Design review of a minibinder against a YokE-like PH domain-containing protein

The starting design was a helical minibinder of 93 residues, modelled with its second and third helices against the loops and strands of a YokE-like PH domain-containing protein from Alkalicoccobacillus. All structures and outcomes here were computed, and none was measured in a laboratory.

Target sequence: MNTFKEQVAPLGKTYLLVYSKHLETLQSLLDSDENILTIGAQSIKRNRIFAITESRLIIVTFDGKGKEHQIFEQDKIQNIRVKPKMLYYDVSFNYNEEKYNYFPEEGIKLFSPITGSEVHN

Starting binder sequence: SIKKLLKALRKLLKKMLKKSKSKSALAIAKIVTKAVLLALEGVDDEKFAKDVADYTGQKILKELKKDPKIKDIDKIVDIAVKYAEEGIKKFAN

This is the structural model for those sequences.
Amino acid sequence: MNTFKEQVAPLGKTYLLVYSKHLETLQSLLDSDENILTIGAQSIKRNRIFAITESRLIIVTFDGKGKEHQIFEQDKIQNIRVKPKMLYYDVSFNYNEEKYNYFPEEGIKLFSPITGSEVHN
Amino acid sequence: SIKKLLKALRKLLKKMLKKSKSKSALAIAKIVTKAVLLALEGVDDEKFAKDVADYTGQKILKELKKDPKIKDIDKIVDIAVKYAEEGIKKFAN
Repeated sequence: MNTFKEQVAPLGKTYLLVYSKHLETLQSLLDSDENILTIGAQSIKRNRIFAITESRLIIVTFDGKGKEHQIFEQDKIQNIRVKPKMLYYDVSFNYNEEKYNYFPEEGIKLFSPITGSEVHN
Repeated sequence: SIKKLLKALRKLLKKMLKKSKSKSALAIAKIVTKAVLLALEGVDDEKFAKDVADYTGQKILKELKKDPKIKDIDKIVDIAVKYAEEGIKKFAN
């Protein structure tokens, strides 16, 4: 079992520094035995960290426009679409009949725990 | 207000393209996309801003691949600003 530090290391040294407050919040939201499978970031318009665990998608937003987090149970995420764009991925899904839209810098590997091998463009 | 946005975009594009060491069509398109995102920073609608920026970047990429002789920064800026305006009108409705 990897430590939290090891699990978030794929973000790279610069992002670990820039998103340190996001990561503190993310760590506080994890259950003690919960592991991050993939991690990613959004750096344009809103500053977000995305973590996908064995059971959840956790999104931490912290920037000049505010701070918040959202937690989604993976088995309730419906109709997920991951579309590549010029500088980011356009990710959308439904949860409790509401539509959500996020724009991570990389989306294919990040969302692979939810999409598996089936990604429609 | 759209006129002010496009004027700011033109200024930003000239600055960013002059600093670029890469001349590839893809590198230029990414700079254009980033510049549009920065010019639309004040727009609250996150999806609108990103759609306009991606539209502009994809259009300039296609233009530069179609005509690889387009290397002049001022011409690239003119084309990009035209596509940014087109994108704003497309996604505002």

On the binder's helix 2, A29, K30 and T33 lay against the target's M86, with the latter two also reaching L87, while L37 met the target's I44. Binder residues L40, E41 and V43 hydrogen-bonded through their backbones to the target's K45. From helix 3, E46 and K47 formed salt bridges with the target's R48 and D90 respectively, K50 lay among its I44, K45, Y88 and F103, and D54, Q58 and L61 met its M86. Each trial made replacements in the binder and was compared with the baseline, the best design up to then.

Trial 1 replaced A with F at position 29, D with E at 44 and E with M at 46. Predicted affinity fell sharply, and the binder had no reliable placement. Its E46 had paired with the target's R48 and hydrogen-bonded to Q42, roles that methionine is poorly equipped to fill. Phenylalanine may also have crowded the target's M86, while binder D44 had held no stable contact. The replacements could not be judged separately.

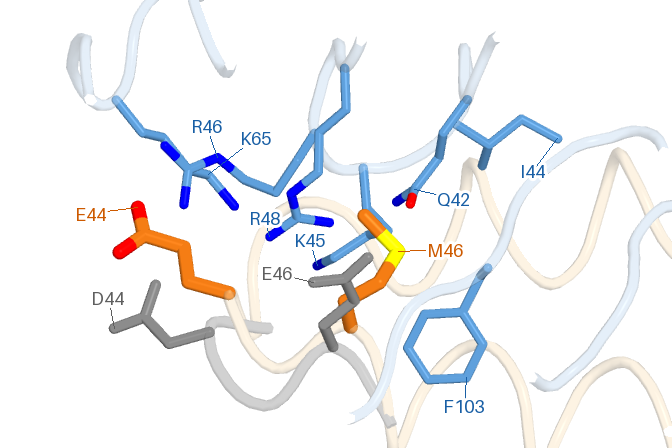
E to M at 46 and D to E at 44, overlaid on the baseline pose near target Q42, K45, R48 and F103, with old side chains gray, new ones orange and target residues blue. Only one of the repeated predictions is pictured each time, with dashes for its possible hydrogen bonds; only those that persist from model to model count as bonds in the text.

Trial 2 combined K to R at position 47, D to S at 54 and G to L at 57. The fall in predicted affinity was large, and the docking became uncertain. Arginine kept the charge that had paired with the target's D90 but changed its shape. Serine shortened and neutralized a side chain that had hydrogen-bonded to the target's M86 backbone, and leucine added bulk where glycine had only grazed M86. Any of these could have contributed.

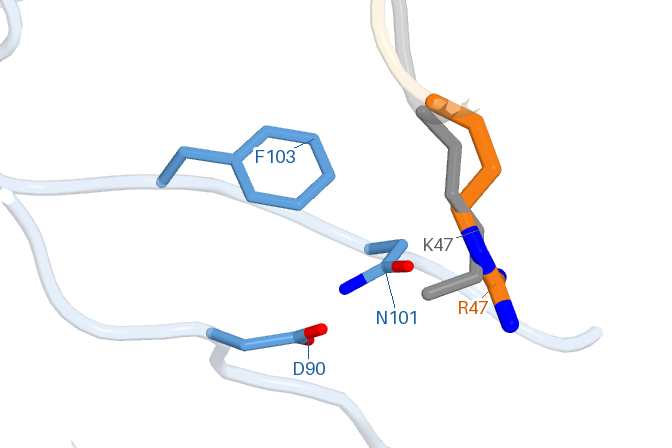
K to R at 47, overlaid on the baseline pose beside target D90, N101 and F103.

In trial 3, V became F at position 43, D became Y at 44 and D became N at 54. Predicted affinity dropped steeply, leaving no dependable pose. The aromatic rings may have distorted the binder loop, where V43 offered its backbone to the target's K45. Asparagine also removed a negative charge beside the target's K85, so the cause remained open.

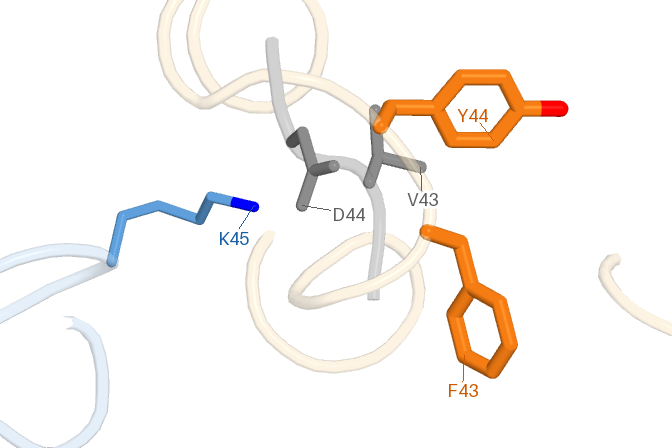
V to F at 43 and D to Y at 44, overlaid on the baseline pose near target K45.

Trial 4 changed only K to L at position 47, and predicted affinity fell a long way. No convincing complex emerged. Leucine could in principle pack against the target's F103 as lysine had, but could not form the salt bridge with D90. This suggested that hydrophobic contact alone was insufficient here.

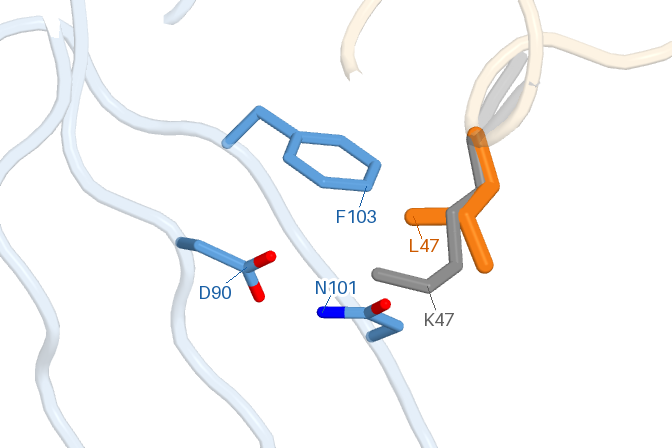
K to L at 47, overlaid on the baseline pose beside target D90, N101 and F103.

Trial 5 brought together K to R at position 34, L to I at 37 and E to N at 41. Predicted affinity fell heavily, and the binder's position was unresolved. Its K34 had brushed the target's I44 and L87, L37 had rested on I44, and E41 had bonded to K45 through its backbone. Isoleucine's branching near the main chain might have spoiled the fit, but these contacts offered no clear explanation.

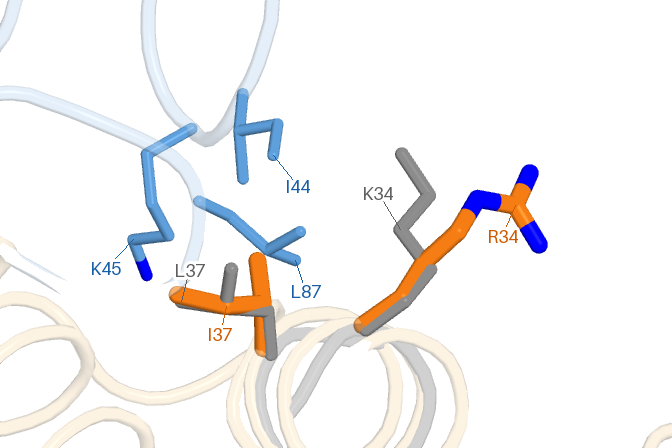
K to R at 34 and L to I at 37, overlaid on the baseline pose near target I44, K45 and L87.

Trial 6 tested D to Q at position 54 alone. Predicted affinity fell sharply, with no trustworthy pose. Aspartate had sat against the target's K85 while hydrogen-bonding to the M86 backbone. Glutamine is longer and neutral, so the site probably favored a short, acidic side chain. The earlier serine and asparagine variants fitted that reading, although both carried other replacements.

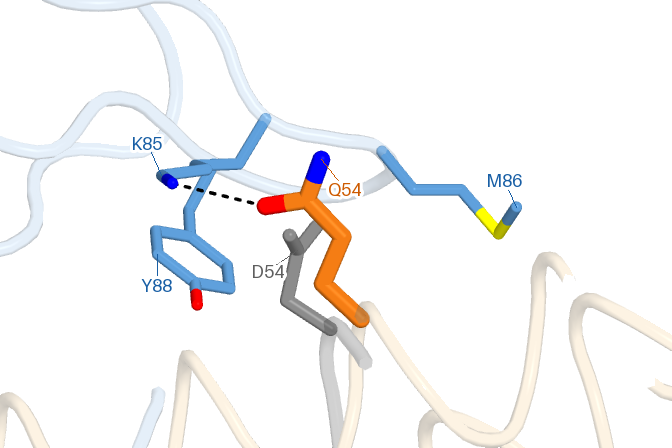
D to Q at 54, with target K85, M86 and Y88.

Trial 7 replaced E with G at position 41. Predicted affinity rose, and this became the baseline. The backbone hydrogen bond to the target's K45 survived, so it did not require the glutamate side chain. Removing that side chain may have let the loop settle more comfortably, though the unchanged contact did not explain the gain.

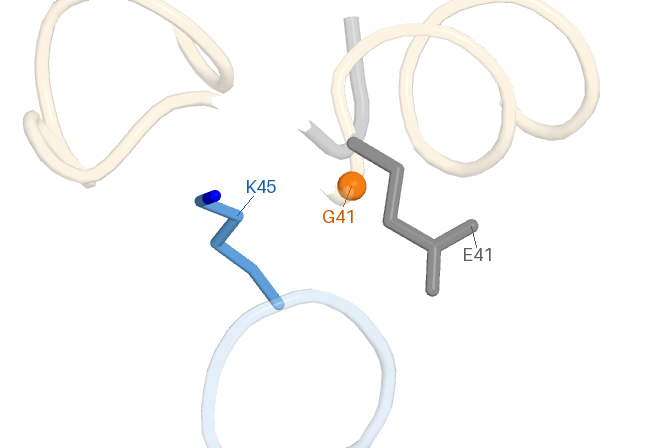
E to G at 41, with target K45.

Trial 8 changed L to Q at position 40, which brought a large fall in predicted affinity and left the placement in doubt. At the end of helix 2, L40 had bonded to the target's K45 through its backbone, as glutamine could also do. The leucine may instead have supported the binder's own fold in a way that a polar side chain could not.

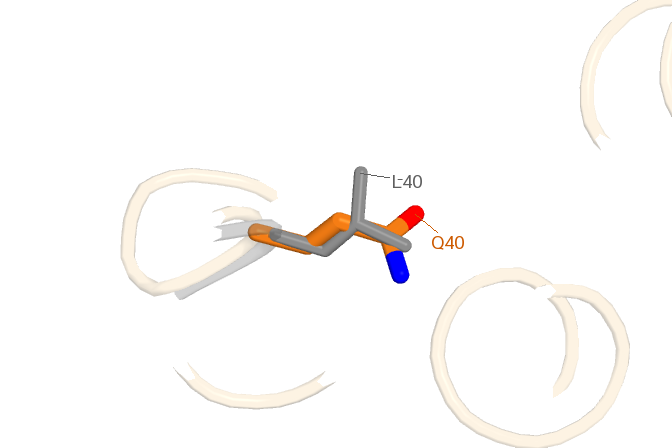
L to Q at 40, overlaid on the baseline pose, with no target residue close enough to be drawn.

With D to P at position 44 in trial 9, predicted affinity fell. The binder's aspartate had only skimmed the target's K65, and proline made no lasting contact. So marginal a contact seemed an unlikely cause. Proline restricts the backbone and lacks an amide hydrogen, which may have disturbed the loop next to binder V43.

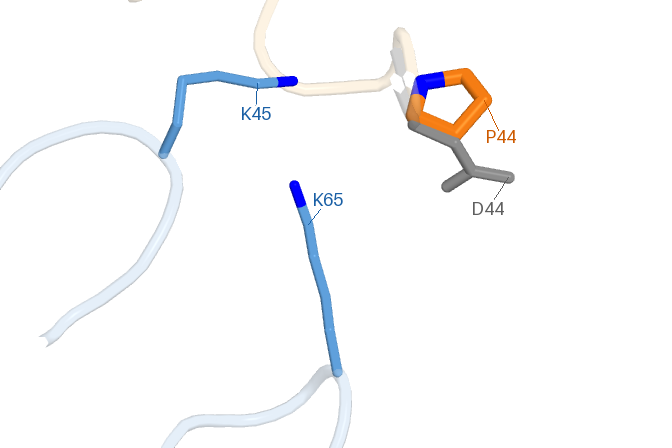
D to P at 44, with target K45 and K65.

Trial 10 replaced A with V at position 39, A with M at 49 and K with Y at 50. Predicted affinity rose, and all three were carried forward. Tyrosine kept the backbone bond to the target's Y88 and the packing against Y88 and F103, and added a hydrogen bond to the I44 backbone that lysine lacked in the baseline. An aromatic ring with a polar tip plausibly suited this spot. Binder M49 lay against the target's K45, as alanine had, and position 39 still had no stable target contact. Elsewhere, binder D54 gained packing on the target's Y88 and binder L40 lost its bond to K45. The gain belonged to the combination.

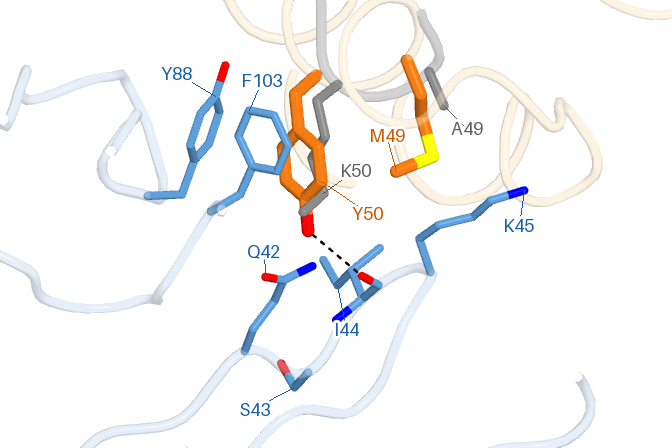
K to Y at 50 and A to M at 49, with target I44, K45, Y88 and F103 among the residues drawn.

Trial 11 introduced L to W at position 26, Y to I at 50 and Q to L at 58. Predicted affinity plunged, and no reliable pose remained. Isoleucine had neither the ring that lay against the target's Y88 and F103 nor the hydroxyl that reached the I44 backbone. However, binder L26 had grazed the target's M86 and Q58 had rested on it, so changes there could also have mattered.

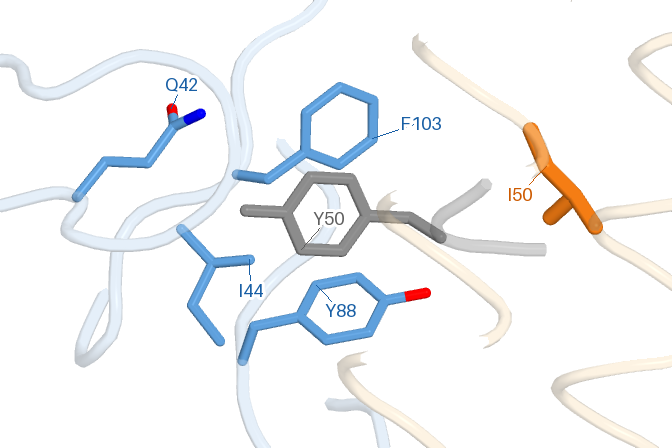
Y to I at 50, overlaid on the baseline pose among target Q42, I44, Y88 and F103.

Trial 12, L to K at position 5, left predicted affinity about level and was not kept. Neither residue made stable contact with the target from helix 1, which probably explained the tolerance for a new charge.

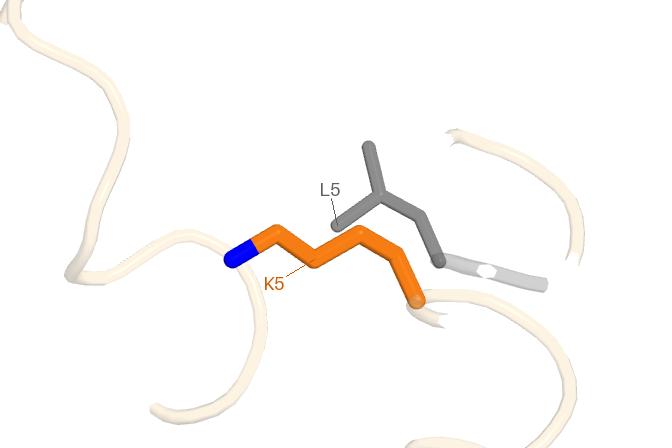
L to K at 5, with no target residue close enough to be drawn.

Trial 13 replaced G with V at position 41. Predicted affinity rose, making this the new baseline. Valine retained the backbone hydrogen bond to the target's K45 and added packing against it, probably along the lysine's hydrocarbon stem. This argued against glycine's flexibility being necessary and suggested that a compact nonpolar side chain fitted better than either glycine or glutamate.

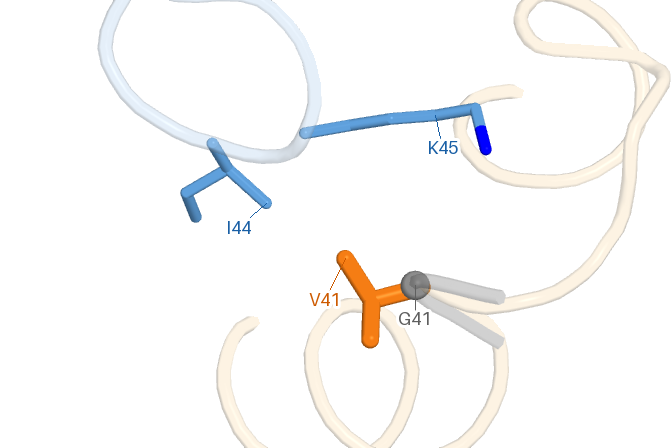
G to V at 41, with target I44 and K45.

Trial 14 combined D to K at position 44, K to E at 82 and I to M at 88. Predicted affinity hardly moved, and the baseline stood. Binder position 44 only brushed the target's K45 before and after, while the other two, on helix 4, had no persistent target contact.

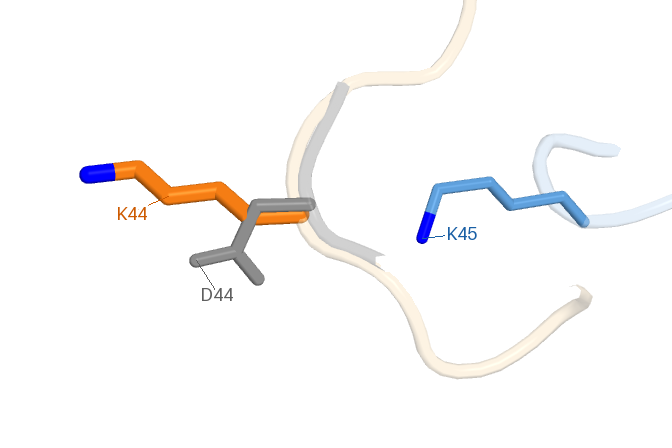
D to K at 44, with target K45.

Trial 15 made the D to K replacement at position 44 by itself. Predicted affinity held steady, so it was not adopted. Contact with the target's K45 stayed marginal. Tolerance of a charge reversal supported the inference that proline's earlier cost came from backbone geometry.

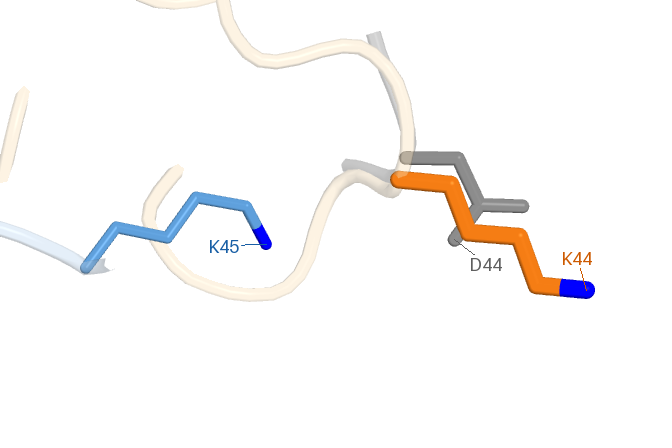
The lone D to K replacement at 44, beside target K45.

In trial 16, E to K at position 63 made little difference to predicted affinity, and the baseline was retained. Although it lay on helix 3, this position engaged the target with neither side chain, so its charge appeared unimportant.

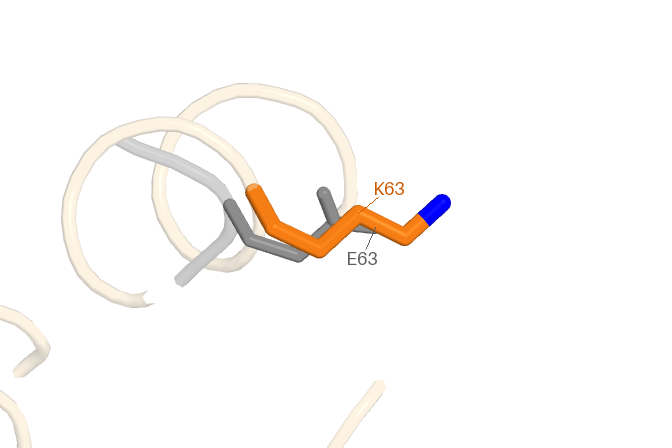
E to K at 63, with no target residue close enough to be drawn.

Trial 17 replaced Y with L at position 50. Predicted affinity fell, and tyrosine stayed. Leucine packed against the target's I44, Y88 and F103 and kept the backbone bond to Y88, but lost the hydrogen bond to the I44 backbone. Binder K34, V41 and D54 also lost their packing on the target's I44, K45 and Y88 respectively. Tyrosine therefore seemed to help seat the wider interface.

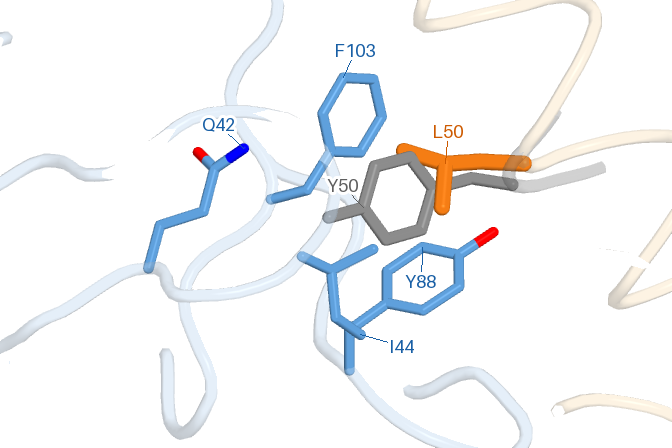
Y to L at 50, with target Q42, I44, Y88 and F103.

The best design was the one from trial 13, carrying A to V at position 39, E to V at 41, A to M at 49 and K to Y at 50. Its predicted affinity was far above that of the start, and its interface was modelled with confidence.

Final binder sequence: SIKKLLKALRKLLKKMLKKSKSKSALAIAKIVTKAVLLVLVGVDDEKFMYDVADYTGQKILKELKKDPKIKDIDKIVDIAVKYAEEGIKKFAN

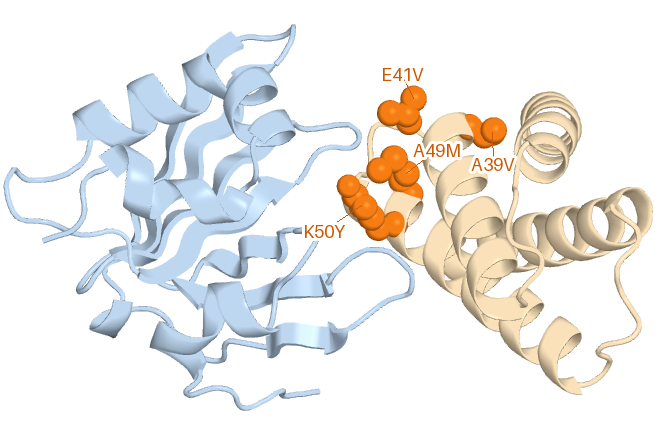
The whole final complex, with the target pale blue, the binder pale orange and the side chains that differ from the start as orange spheres.

The predictions favored a binder that held both the target's I44–K45 loop and its K85–Y88 loop. Tyrosine at binder position 50 linked them, combining aromatic packing on Y88 and F103 with a hydrogen bond to the I44 backbone. Around the target's K45, they favored compact, nonpolar V41 and backbone bonds from binder positions 41 and 43. Matched charges appeared important too, with lysine at 47 for the target's D90 and aspartate at 54, which formed a salt bridge with K85 in the final model. Binder E46 paired with the target's R48, and A29, K30, T33, Q58 and L61 covered its M86, though none of these was tested alone.

The predictions argued against leucine at binder position 47 or 50, glutamine at 40 or 54, and proline at 44. Changes of charge at 5, 44 and 63 were tolerated but brought no predicted gain.